# Designing a minibinder for a Kelch-like protein

The target is a Kelch-like protein from Desmophyllum pertusum.

Target sequence: MVTVVRGQIYAIEFNTSTEESTISRYNVELCSWETVLTSHQGCRVESCVVTAGNHLYVFGGKPPQASEYVAKAERFDTLENKWEEIADMQQARGCACGVATQGKIFVARGRKENIFLPQTCEMYNVSTNDGNLLEA

Starting binder sequence: MTRRQIVIVLLLKEGLSVVAPADKAGSSEEIIEIIRAAIREHADDPDVSRELRELLARVERPARR

All structures and binding outcomes here are computed predictions, not measurements.

## R64H

Problem: What happens when histidine replaces R64 in the binder's second helix?

Solution: Predicted binding is essentially unchanged. Neither side chain makes lasting contact with the target, so the charge here probably matters little. The starting design remains the current lead.

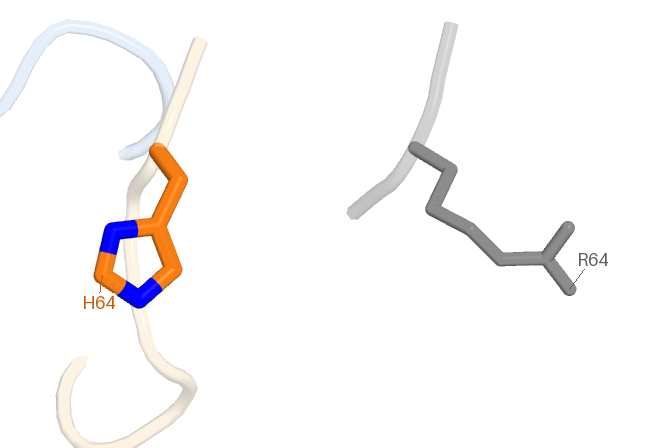
R64H, with the old side chain gray and the new one orange; target residues, blue in close-ups, are too distant to appear. Dashes in these pictures mark polar contacts in a single prediction; the text goes by what most predictions agree on, which may be fewer bonds.

## L10F

Problem: How does phenylalanine fare in place of L10, on the binder's first strand?

Solution: L10F is predicted to boost binding greatly. Both residues rest against target I9, but the larger ring may cover that nonpolar side chain better. Binder L12 gains a backbone hydrogen bond to target G7, although binder A25 and G26 lose touch with target W33. This design becomes the current lead.

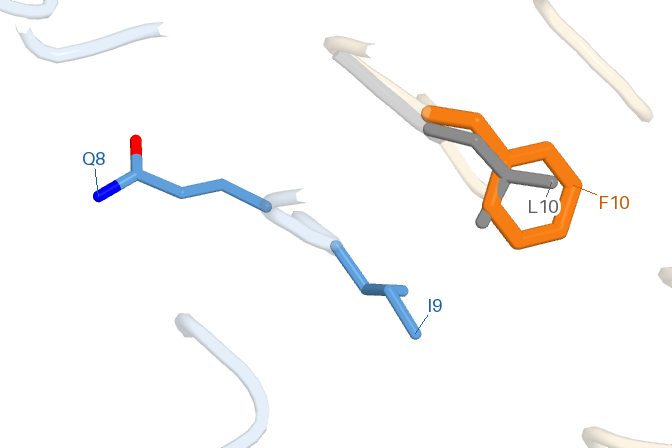
L10F beside target Q8 and I9.

## L16P

Problem: What follows from putting proline at L16, on the binder's second strand?

Solution: Predicted binding is sharply reduced. Leucine has no stable target contact, and proline only grazes target A100. Binder V9 loses target L56, and binder L12 loses its bond to target G7. Proline restricts the backbone and lacks an amide hydrogen, so it may distort the strand. L16 stays.

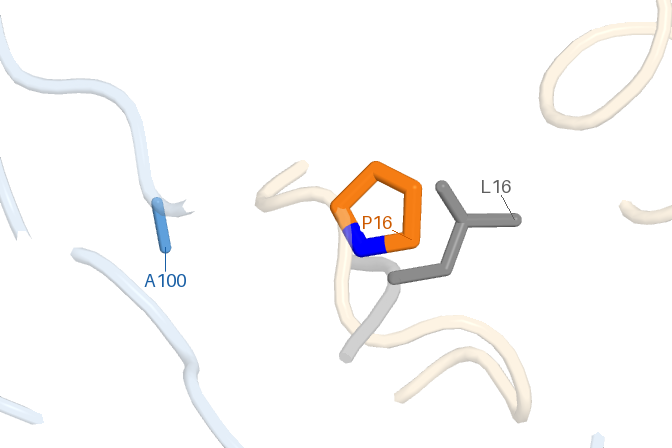
L16P near target A100.

## Q5E

Problem: Glutamate replaces Q5 on the binder's first strand. What is the effect?

Solution: The substitution is predicted to diminish binding. Like glutamine, glutamate pairs with the backbone of target F14, lies against that residue and hydrogen-bonds to the backbone of target E46. It also touches target V45, so the contacts do not explain the decline. The current lead keeps Q5.

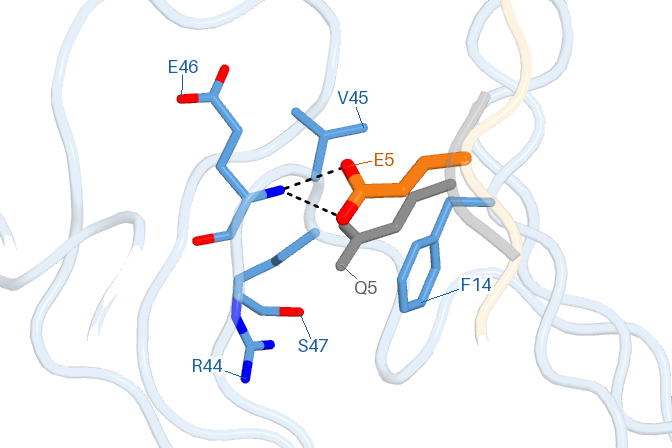
Q5E with target F14, V45 and E46.

## I31E

Problem: How does the design respond to glutamate at I31, in the binder's first helix?

Solution: Predicted binding falls steeply. Isoleucine nestles against target Y26 and W33, whereas the variant cannot be placed reliably on the target. A likely reason is the cost of burying a charge against these aromatic rings. I31 is retained.

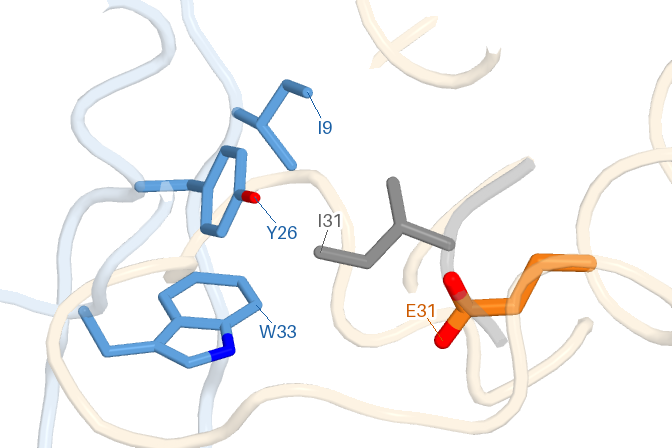
I31E laid onto the earlier pose, with target I9, Y26 and W33.

## Q5K

Problem: What does lysine do at the binder's first-strand position 5?

Solution: Q5K is predicted to diminish binding severely. Glutamine's hydrogen bonds to target F14 and E46 give way to glancing contact with target I12 and E13. Farther along, binder L11 and L12 lose their backbone bonds to target G7, suggesting that lysine unsettles the strand pairing. The substitution is dropped.

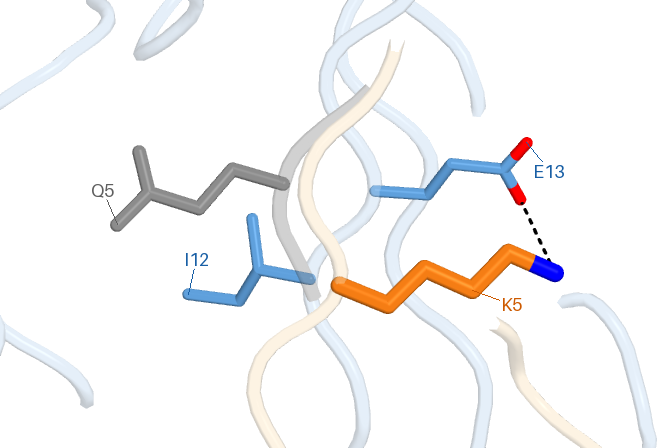
Q5K near target I12 and E13.

## E14D

Problem: What results from shortening binder loop residue E14 to aspartate?

Solution: Predicted binding is reduced. Neither residue engages the target steadily. Binder A25 and G26 regain target W33, while binder L12 loses its bond to target G7. The cause is unclear, though the shorter side chain may alter the loop's shape. E14 stays.

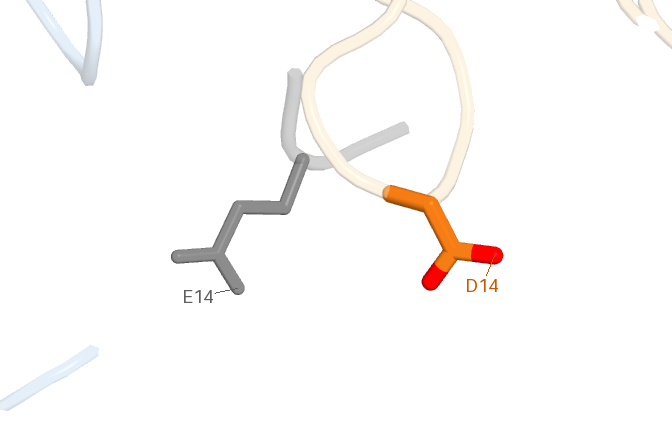
E14D, with no target residue near enough to draw.

## F10Y+L11S

Problem: How do tyrosine at 10 and serine at 11 fare together on the binder's first strand?

Solution: The pair is predicted to diminish binding greatly. Before, binder F10 meets target I9, while L11 touches target V5 and Y10 and bonds to the backbone of target G7 and Q8. Afterward, the tyrosine merely brushes target G7, and the serine target V4 and V5. The binder shifts, and its Q5 and V7 lose their backbone pairing as M1 and R3 gain some. Added polarity may be responsible, but neither substitution can be singled out. Both are discarded.

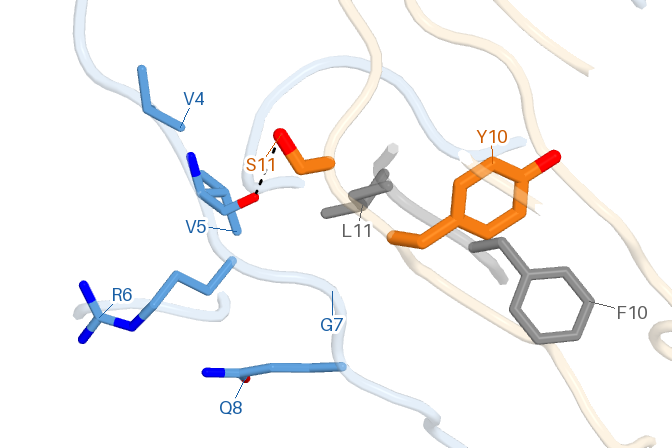
F10Y+L11S with target V4, V5, R6, G7 and Q8.

## K13P

Problem: What follows from putting proline at K13, where the binder's first strand ends?

Solution: Predicted binding is improved. Lysine has no persistent partner in the current lead, whereas proline sits against target V4, V5 and R6. Binder A25 and G26 return to target W33, though binder L11 and L12 give up their bonds to target G7. The compact, rigid ring seems to fit this target loop. K13P joins L10F in the current lead.

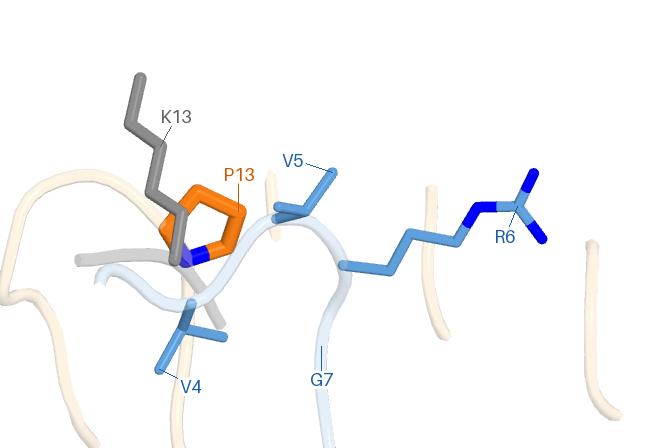
K13P beside target V4, V5, R6 and G7.

## Q5E in the L10F+K13P design

Problem: With P13 in place, what does glutamate do at the binder's first-strand position 5?

Solution: Predicted binding stays about level. Glutamate again preserves the bonds to target F14 and E46 and adds contact with target V45. Its earlier cost is not seen, so its effect may depend on the surrounding sequence. The current lead keeps Q5.

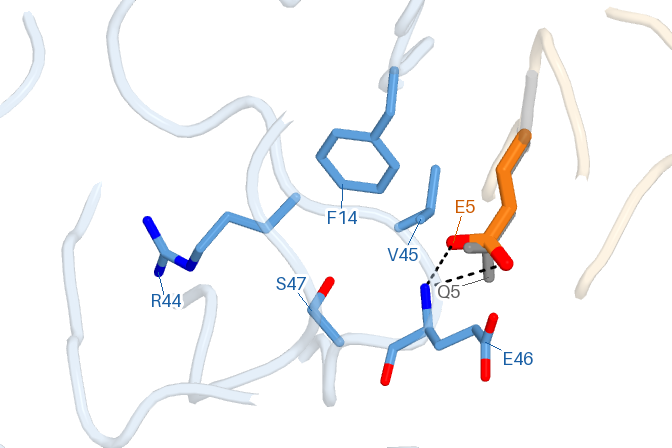
Q5E among target F14, R44, V45, E46 and S47.

## L11K

Problem: Lysine takes the place of L11 on the binder's first strand. How does the design fare?

Solution: A large loss of binding is predicted. Lysine keeps leucine's backbone bond to target Q8 and its contact with target Y10, but trades contact with target T51 for a hydrogen bond to the backbone of target G53. That bond probably cannot repay placing a charge where leucine fits. L11 stays.

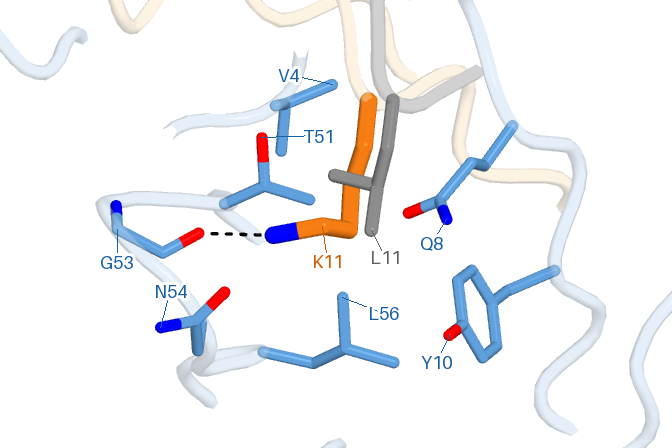
L11K with target Q8, Y10, T51 and G53.

## S17H

Problem: What happens when S17, on the binder's second strand, becomes histidine?

Solution: S17H is predicted to diminish binding substantially. Serine touches and hydrogen-bonds to target T51. Histidine bonds to that residue's backbone and reaches target A100, while binder P13 loses target V4 and binder R58 loses target V28. The bulkier ring may push other parts of the interface out of place. Serine is kept.

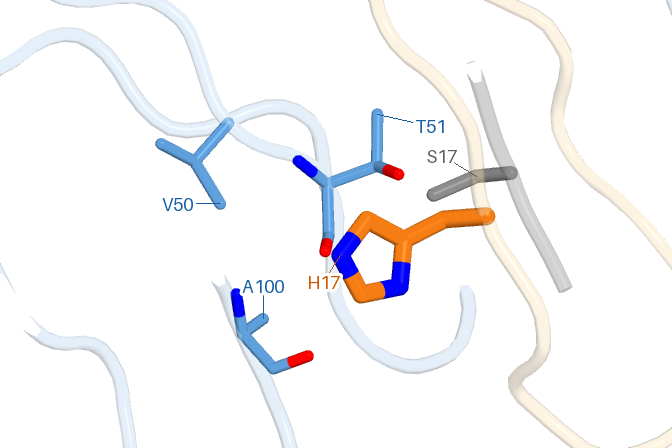
S17H beside target V50, T51 and A100.

## V9T

Problem: What is the effect of threonine at V9, midway along the binder's first strand?

Solution: Predicted binding is much reduced. The backbone bond to target Y10 survives, but binder I8 loses target A11, and binder P13 loses target V4 and R6. Threonine resembles valine in shape, so the likely cause is its hydroxyl, which may be poorly satisfied here. V9 remains.

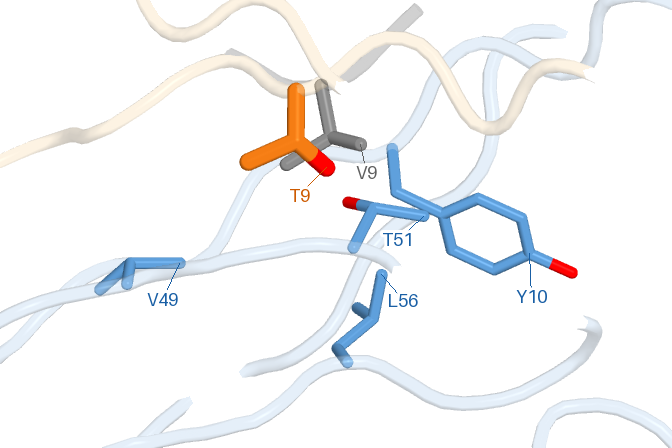
V9T with target Y10, V49, T51 and L56.

## V7Y+P62A

Problem: What comes of combining tyrosine at V7, on the binder's first strand, with alanine at P62, in its second helix?

Solution: Together they are predicted to boost binding. Tyrosine retains valine's backbone bond to target I12 and contact with target V49, and adds close contact with target I12 and F14. Alanine keeps proline's contact with target V28 but loses target C31. The ring may cover more nonpolar surface, and alanine generally suits helices better, but their contributions cannot be separated. Both enter the current lead.

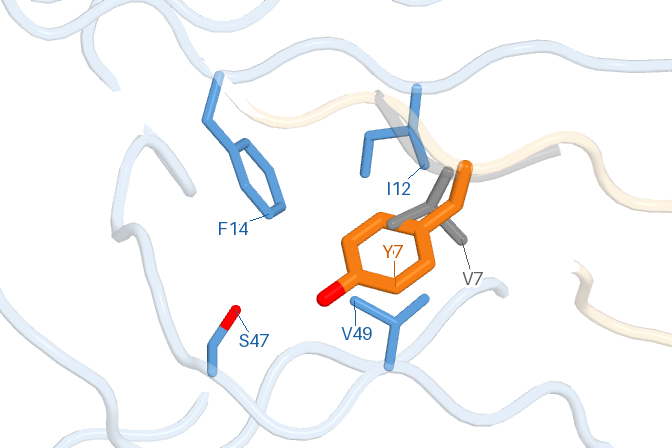
V7Y among target I12, F14, S47 and V49.

## L11V

Problem: How does valine compare with L11 on the binder's first strand?

Solution: Predicted binding is reduced. Valine holds the backbone bond to target Q8 and still meets target Y10, but no longer reaches target T51. Binder V9 and S17 gain contact with T51, apparently without compensating. Side-chain length seems to matter alongside nonpolar character, and leucine stays.

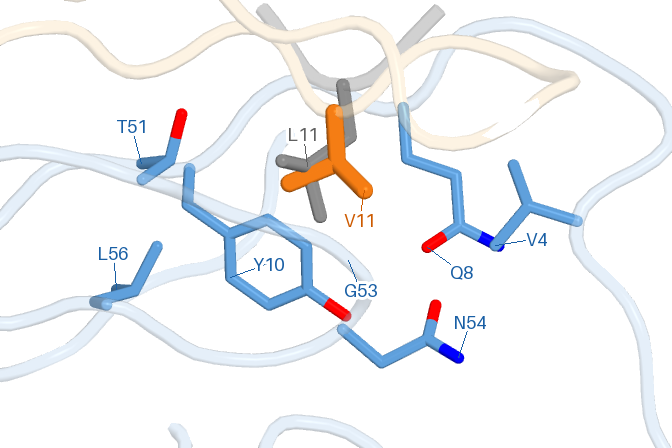
L11V near target Q8, Y10 and T51.

## R4K+L11N

Problem: What happens with lysine at R4 and asparagine at L11, both on the binder's first strand?

Solution: This design is predicted to diminish binding sharply. Arginine's salt bridge to target E13 disappears, with lysine only skimming target E13, F14 and N15. Asparagine keeps the backbone pairing with target Q8 and adds a hydrogen bond to it, but loses target Y10 and T51. Either substitution could be responsible, and neither is kept.

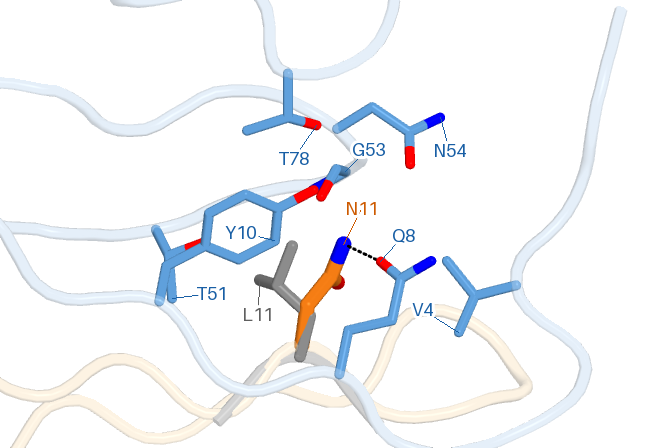
L11N with target Q8, Y10 and T51.

## The design with V7Y+L10F+K13P+P62A

The best design overall carries V7Y+L10F+K13P+P62A. Its predicted binding is greatly improved over the start, and its interface is modelled with confidence.

Final sequence: MTRRQIYIVFLLPEGLSVVAPADKAGSSEEIIEIIRAAIREHADDPDVSRELRELLARVERAARR

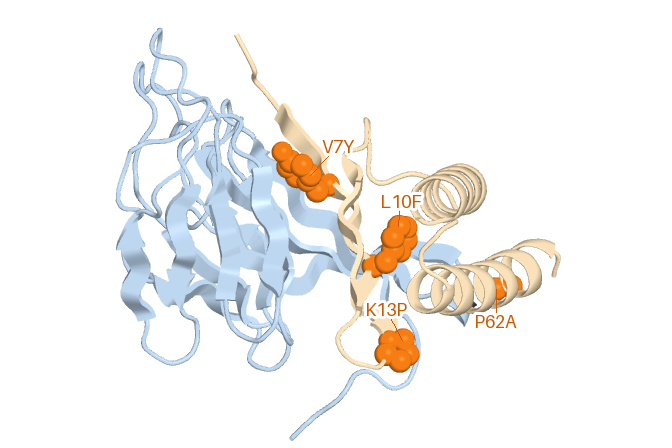
The whole final complex, with the target pale blue, the binder pale orange and the substituted side chains as orange spheres.

## What this target wants from a binder

The predictions favor a binder strand whose positions 5, 7, 9 and 11 pair with the backbone of target F14, I12, Y10 and Q8. Its preferred side chains are largely nonpolar: valine at 9, phenylalanine at 10 against target I9, and leucine at 11 spanning target Y10 and T51. Tyrosine at 7 covers target I12, F14 and V49, though its benefit is seen only together with alanine at 62. Glutamine suits position 5, and proline at 13 fits the target loop around V4 and R6.

Beyond that strand, the predictions favor a small hydrogen-bonding serine at 17 beside target T51 and a nonpolar isoleucine at 31 against target Y26 and W33. The best design also retains the salt bridge from binder R4 to target E13, although its value is not isolated.

The predictions disfavor polar or charged replacements at 9, 11 and 31, a shorter side chain at 11 or 14, lysine at 5, histidine at 17, and proline at 16.